# A nanobody against the helical face of a HicA toxin

The surface this nanobody covered was largely helical, with a patch of alanines at its centre, arginines and an aspartate around the rim, and proline-containing loops to one side. It belonged to a HicA family addiction module toxin from Burkholderiaceae. All structures and binding effects described here were computed, not measured.

Target sequence: MSKHFSSDKDMHAAIASLVRDGWTHQTKGRGKHPKVIAPNGRAMSYPLTPSDWRAVRNLRRDAARLAALPRGKSRQG

Starting nanobody: QLQLVESGGGLVQPGGSLRLSCEASGFIFRIGSMGWYRQAPGKQRELVAFILNSGFTAYADSVKGRFTISRDNAKNTVYLQMNSLRPEDTAIYYCATYARPPGTPGTSKEYWGKGTPVTVSS

The predicted pose of the binder on its target:
Amino acid sequence: MSKHFSSDKDMHAAIASLVRDGWTHQTKGRGKHPKVIAPNGRAMSYPLTPSDWRAVRNLRRDAARLAALPRGKSRQG
Amino acid sequence: QLQLVESGGGLVQPGGSLRLSCEASGFIFRIGSMGWYRQAPGKQRELVAFILNSGFTAYADSVKGRFTISRDNAKNTVYLQMNSLRPEDTAIYYCATYARPPGTPGTSKEYWGKGTPVTVSS
């Protein structure tokens, strides 16, 4: 993994695993938070520097939930 | 082309258990994520459980703690262990995935199995 997804090692590993599975990483644009885009086209933001270890656990669950939604609008947007 | 085949459904008493299987087969596809959905007569199809290739999982609140999704990547198979079954779990259970066919950037397609019926009744 040559890209830096987060300063937190667990968050970095989680995002890296999503990218390896075909998710798209987006580091910039007009948003203040990085995003990942699931193969179904839905996107979610994640904290670059999480303040709580639960953030990584929540990301894992939220990513799976996001990927399970039908193609279309995200409700977390 | 990707095909999903569900099995393991049937009739079971309340409090009982069933294990559903979903085997993916077809031409060379990378199976990234798979999940289970269910539909009872007269109701909308709902997510039951979903698992990413990375092992990340999500569950519907109504099944959390009772159902467990797992996968065996060597067999391209996803399982749903259903414990403490209730009559309201009665439905047709469908396996589904989003997958990108090789050589088709930016496009994923939905693939669904035919369903396996589960009836929970005394």

Numbering is sequential along each chain and follows no antibody scheme. In the starting model, CDR2 and nearby framework residues lay over the target's Ala63, Ala64, Ala67 and Ala68. CDR1 reached the target's Arg20 and Asp21, while CDR3 met its Pro39 and Asn40. Each mutant was made from, and compared with, the best design so far, called the working design.

## 1. Ala58Trp

Ala58 in CDR2, which rested against the target's Ala64 and Arg65, became tryptophan. Predicted affinity fell sharply, and the alanine stayed. No reliable pose emerged, but an indole was probably too large for a position so close to the helix.

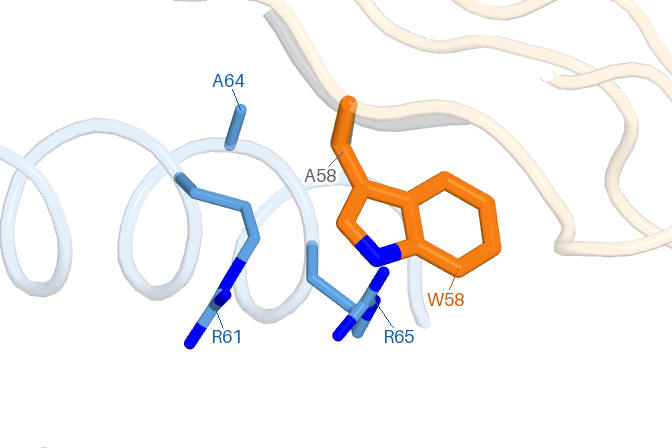
Ala58Trp laid onto the earlier pose, with the old side chain gray, the new one orange, and target Arg61, Ala64 and Arg65 blue. In every panel, a dashed line is a polar contact in that particular model; the discussion ignores those that don't recur across predictions.

## 2. Phe56Gln and Gly106Trp

Glutamine replaced CDR2's Phe56, which lay against the target's Ala14, Leu18 and Arg60, and tryptophan replaced CDR3's Gly106, which had no consistent contact. The mutant was a much poorer predicted binder and was dropped. Its placement was uncertain. Lost hydrophobic packing at 56 was a plausible cause, although the two effects could not be separated.

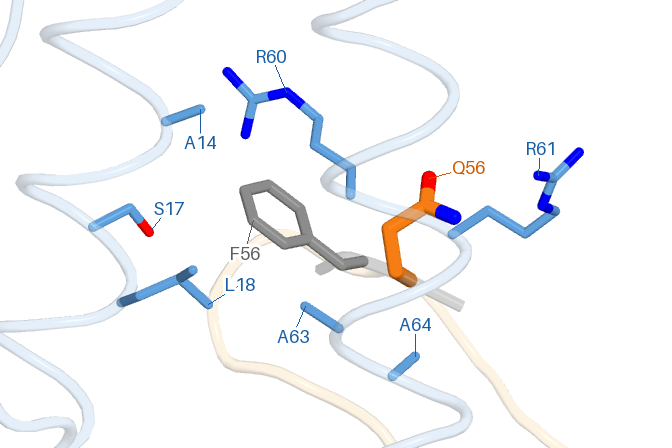
Phe56Gln with target residues including Ala14, Leu18 and Arg60.

## 3. Phe56Val

The binder's Phe56 was next changed alone, putting valine in place of the ring that touched target Ala14, Leu18 and Arg60. The modelled interaction got weaker, so phenylalanine remained. The pose was unresolved, but hydrophobicity alone seemed insufficient: valine may be too short to bridge the two target helices.

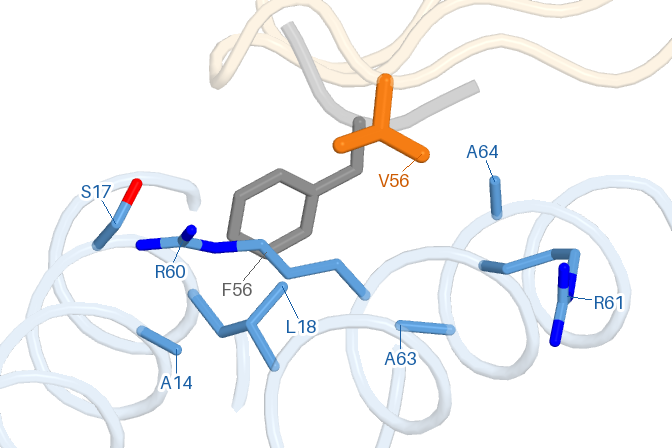
Phe56Val near the target's Ala14, Leu18, Arg60 and Ala64.

## 4. Leu52Phe

Leu52 of CDR2 sat on the target's Ala63 and Ala64 and was exchanged for phenylalanine. This was predicted to weaken binding and was not kept. The model gave no dependable contacts. Alanines bring a partner close to the helix backbone, where a rigid ring may fit less easily than leucine.

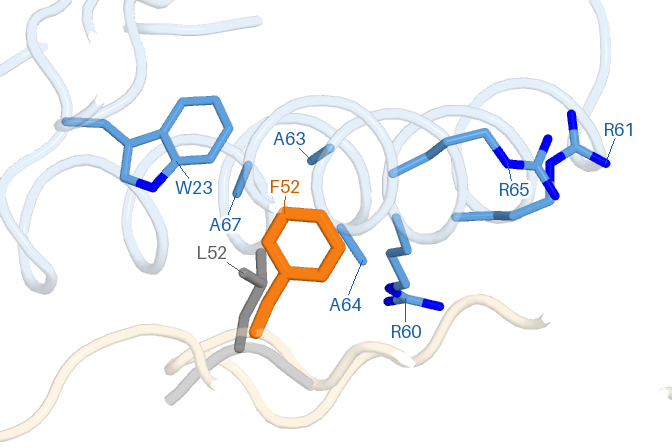
Leu52Phe superimposed on the earlier pose, with target Trp23, Ala63, Ala64 and Ala67.

## 5. Ser54His and Phe56Gln

In CDR2, histidine replaced Ser54, whose backbone hydrogen-bonded to target Asp21, and glutamine replaced the Phe56 ring beside target Ala14, Leu18 and Arg60. The mutant was expected to be a weaker binder, and neither replacement was retained. It could not be placed with confidence. Losing the ring again fitted the result, though histidine may also have mattered.

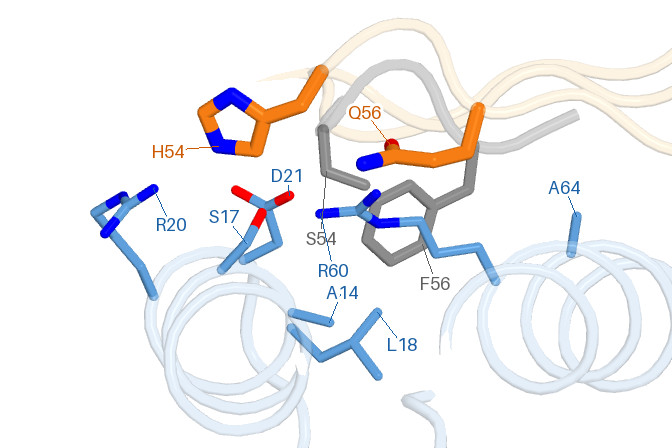
Ser54His and Phe56Gln with the target's Ala14, Leu18, Asp21 and Arg60.

## 6. Ser54Thr

Threonine added a methyl group to the binder's Ser54, the backbone partner of target Asp21. Predicted affinity fell, and serine was kept. With no trustworthy pose, the cause stayed open; a branched side chain might disfavor the loop conformation that presents the backbone to the aspartate.

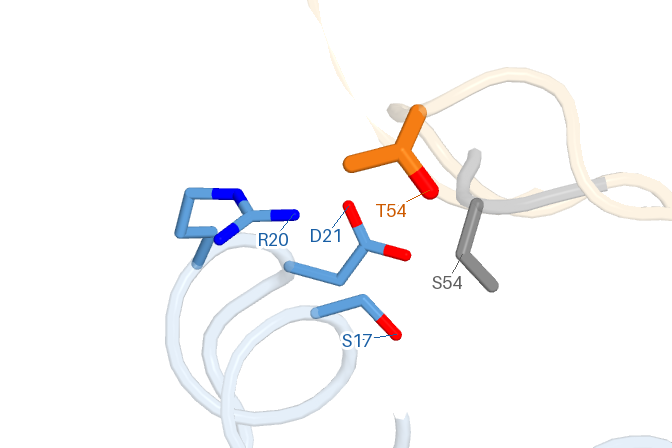
Ser54Thr beside target Ser17, Arg20 and Asp21.

## 7. Tyr59Arg and Ser108Arg

Arginines replaced CDR2's Tyr59, whose backbone hydrogen-bonded to target Arg65, and CDR3's Ser108, which touched target Pro39 and bonded to its backbone. The modelled interaction was essentially unchanged, and the working design stood.

Both arginines preserved the old contacts, unsurprisingly at 59, where the bond came from the main chain. The binder's Asp61 also gained a salt bridge to target Arg65, without evident net benefit.

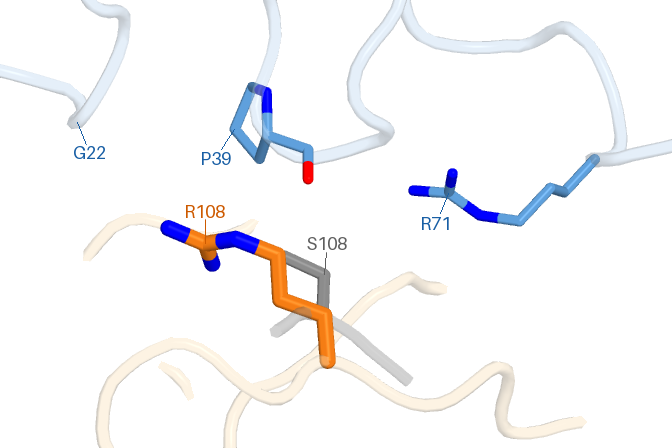
Ser108Arg with the target's Gly22, Pro39 and Arg71.

## 8. Arg30Ile

Arg30 in CDR1 formed a salt bridge with target Asp21 and a hydrogen bond to the backbone of target Arg20. Replacing it with isoleucine was predicted to weaken binding greatly, so arginine stayed. No convincing pose was found. An isoleucine side chain can make neither interaction, which probably cost this design a polar anchor.

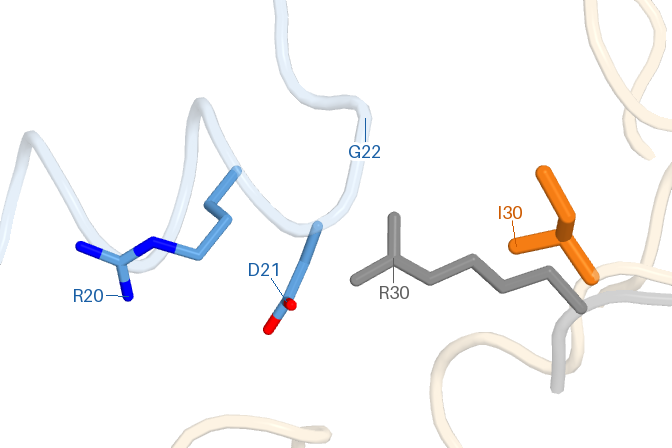
Arg30Ile overlaid on the earlier pose, near target Arg20, Asp21 and Gly22.

## 9. Glu110Arg

Glu110 in CDR3, which only grazed the target's Pro70 and Arg71, became arginine. Predicted affinity rose, and this mutant became the working design.

The binder's Arg110 hydrogen-bonded to the backbone of target Ala68 and lay against target Pro70. Carbonyls at the end of a helix often lack partners, and a long hydrogen-bond donor probably suited this one. Removing a negative charge could also have contributed.

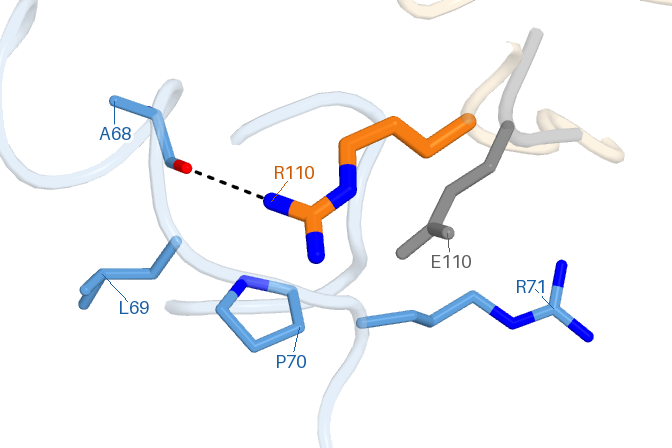
Glu110Arg alongside target Ala68, Leu69, Pro70 and Arg71.

## 10. Ser108Thr and Arg110Glu

The binder's Ser108, in contact with target Pro39, became threonine, while its Arg110, which engaged target Ala68 and Pro70, reverted to glutamate. The modelled interaction got much weaker, and both replacements were discarded.

The pose was uncertain, but a glutamate side chain cannot donate arginine's hydrogen bond. The loss seemed larger than the preceding gain, hinting that threonine carried a cost too.

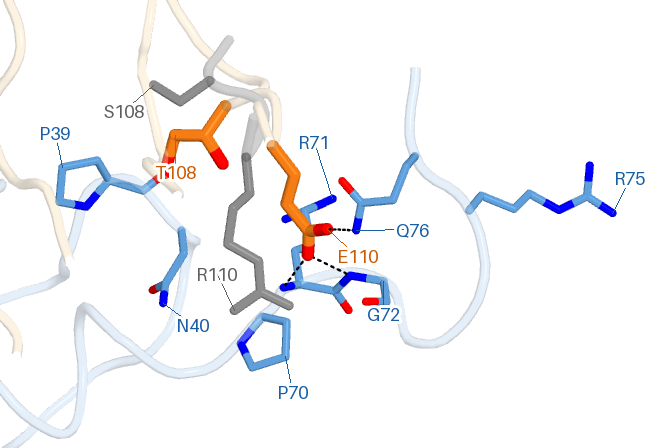
Ser108Thr and Arg110Glu with target Pro39, Asn40, Pro70 and Arg71.

## 11. Asn53Arg and Lys109Arg

Arginine replaced both CDR2's Asn53, which leaned on target Asp21, and CDR3's Lys109, which brushed target Arg71. The result was a better predicted binder, and both replacements were carried forward.

The binder's Arg53 still touched target Asp21, without a modelled salt bridge, and its Arg109 had no persistent partner. General attraction to the aspartate may have helped, but the contacts neither explained the gain nor assigned it to one replacement.

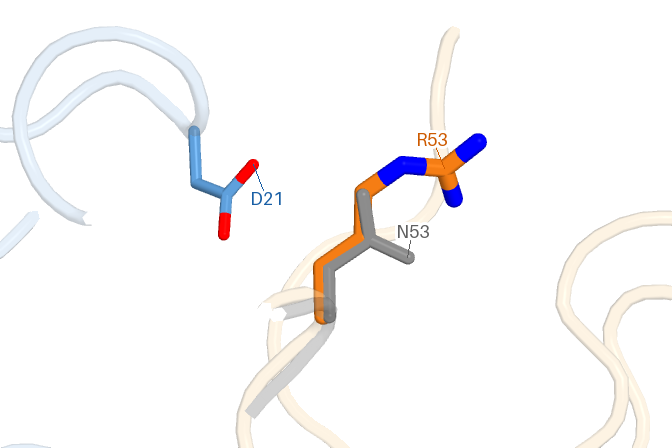
Asn53Arg next to the target's Asp21.

## 12. Ala58Thr

The binder's Ala58, against target Ala64 and Arg65, was changed to threonine. Predicted affinity held about level, leaving the working design as it was. Threonine touched the same residues, suggesting room for a modest enlargement, though apparently not for tryptophan.

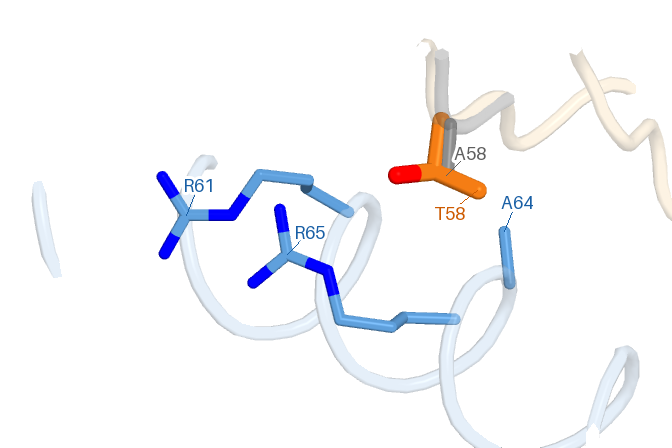
Ala58Thr with target Arg61, Ala64 and Arg65.

## 13. Ser33Gly and Ala58Thr

Threonine again replaced the binder's Ala58 over target Ala64 and Arg65, now together with glycine at CDR1's Ser33, which had only marginal contact with target Ala67. The modelled interaction got stronger, and both entered the working design.

In the binder, Thr58 kept the same partners, Gly33 made no lasting contact, and Tyr59 lost its backbone bond to target Arg65. Since threonine alone had been neutral, the gain pointed to glycine, by itself or in combination. The contacts did not show why; glycine may have let neighboring residues settle differently.

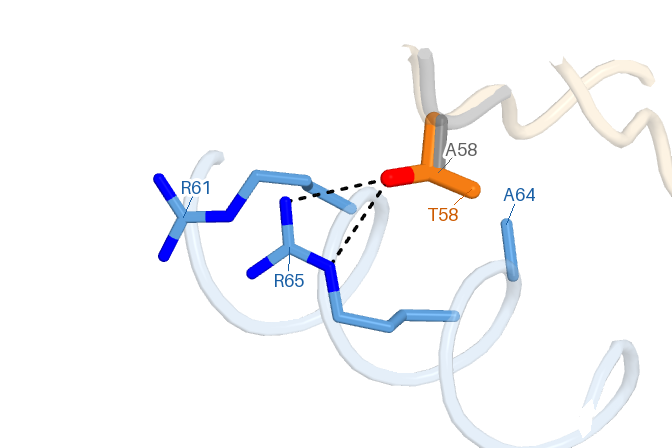
Ala58Thr in this mutant, beside the target's Arg61, Ala64 and Arg65.

## 14. Thr58Arg

The binder's new Thr58, seated against target Ala64 and Arg65, became arginine. This mutant was expected to be a far weaker binder and was set aside. It had no well-defined pose. As with tryptophan, crowding was the likely problem, perhaps compounded by repulsion from the target's Arg61 and Arg65.

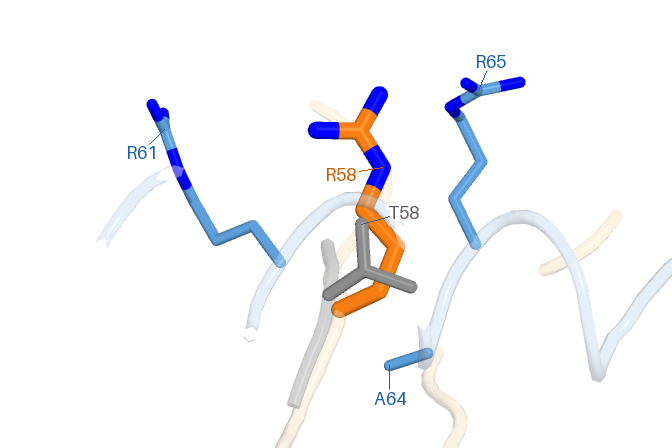
Thr58Arg near target Arg61, Ala64 and Arg65.

## 15. Phe50Ser and Leu52Arg

In CDR2, serine replaced Phe50, which covered target Ala67 and Ala68, and arginine replaced Leu52, which covered target Ala63 and Ala64. Predicted affinity fell steeply, and neither was adopted.

The complex could not be modelled reliably. Together the replacements would strip hydrophobic cover from the alanine patch and put a charge against methyl groups, although their shares of the loss were unknown.

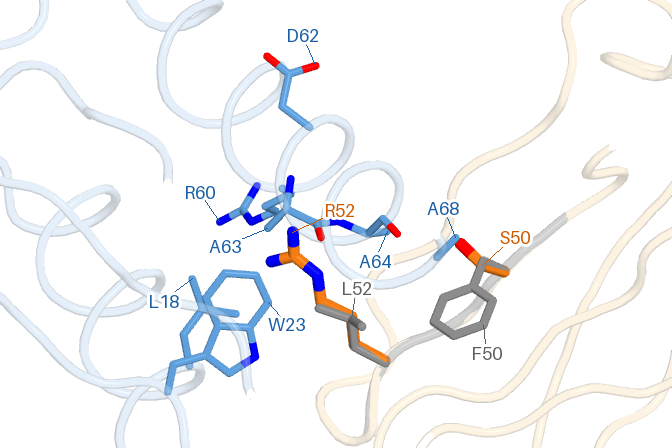
Phe50Ser and Leu52Arg laid onto the earlier pose, with target Trp23, Ala63, Ala64 and Ala68.

## 16. Arg110Trp

Tryptophan replaced the binder's Arg110, which bonded to the backbone of target Ala68 and rested on target Pro70. The replacement was predicted to weaken binding, so arginine remained.

The indole lay against target Ala68, Leu69 and Pro70, but the hydrogen bond was gone. The binder's Tyr98 gained contact with target Pro39 while losing its bond to the backbone of target Leu69. Added packing apparently could not make up for those polar interactions.

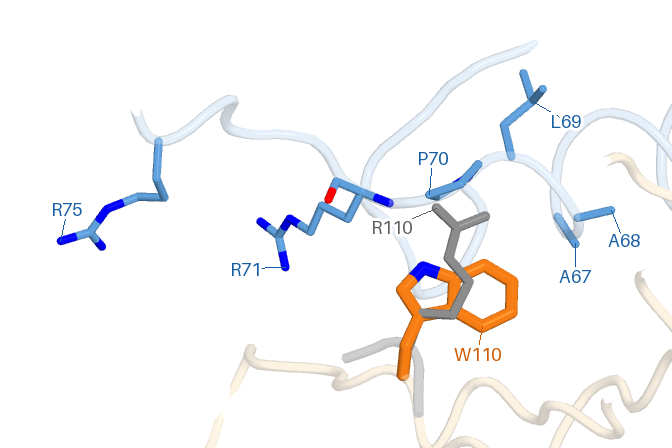
Arg110Trp with the target's Ala68, Leu69, Pro70 and Arg71.

## 17. Phe56Asn and Thr57Ile

Asparagine replaced the binder's Phe56, against target Ala14, Leu18 and Arg60, and isoleucine replaced its Thr57, which skimmed target Arg60, Arg61 and Ala64. The mutant was a much poorer predicted binder and was not taken forward.

Asn56 touched and hydrogen-bonded to target Arg60 but no longer reached target Ala14 or Leu18, while Ile57 stayed peripheral. The binder's Arg110 gained a bond to the backbone of target Leu69. The new bonds probably could not repay the lost aromatic packing, though isoleucine may have shared the blame.

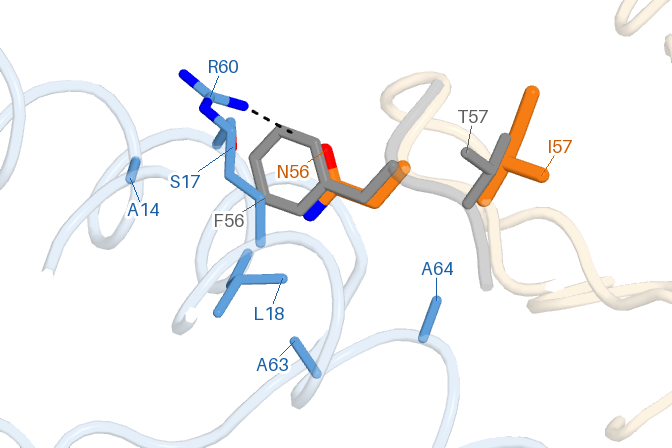
Phe56Asn and Thr57Ile with target Ala14, Leu18, Arg60 and Ala64.

## The resulting design and what the target favors

The best design was mutant 13, carrying Ser33Gly, Asn53Arg, Ala58Thr, Lys109Arg and Glu110Arg. It was expected to be a far stronger binder than the starting nanobody, although its interface was predicted with only moderate confidence.

Final sequence: QLQLVESGGGLVQPGGSLRLSCEASGFIFRIGGMGWYRQAPGKQRELVAFILRSGFTTYADSVKGRFTISRDNAKNTVYLQMNSLRPEDTAIYYCATYARPPGTPGTSRRYWGKGTPVTVSS

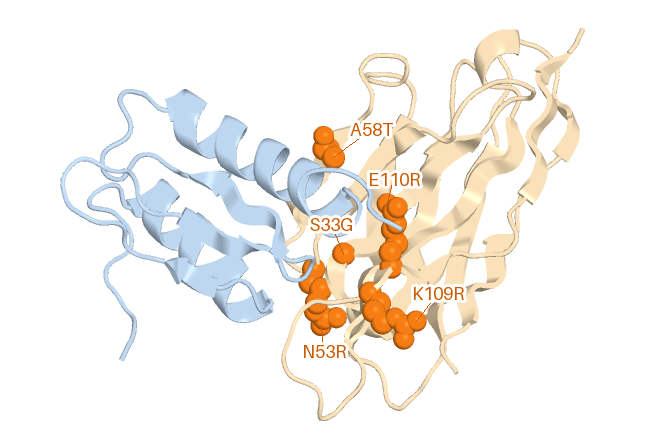
The whole final complex, with the target pale blue, the binder pale orange and side chains that differ from the start as orange spheres.

The predictions favored hydrophobic cover for the target's alanine patch, supplied by the binder's Leu47, Phe50 and Leu52, with its Phe56 reaching across to target Ala14 and Leu18. Every mutant lacking that last ring fared worse. Binder position 52 preferred leucine to phenylalanine, 58 accepted small residues such as alanine or threonine, and glycine was favored at 33 alongside Thr58.

Around this core, the models favored hydrogen bonds to the target's backbone: from binder Tyr37 and Arg110 to Ala68, from binder Tyr98 to Leu69, and from binder Ser108 to Pro39. Arginine was the best residue tried at 110, while positions 37, 47 and 98 went untested. Near target Asp21, the predictions preferred serine at binder position 54 and arginine over isoleucine at 30, although Arg30 was no longer among the final contacts.

They argued against bulky residues at binder position 58, small or polar ones at 56, making 50 and 52 polar together, and trading the hydrogen bond at 110 for extra packing.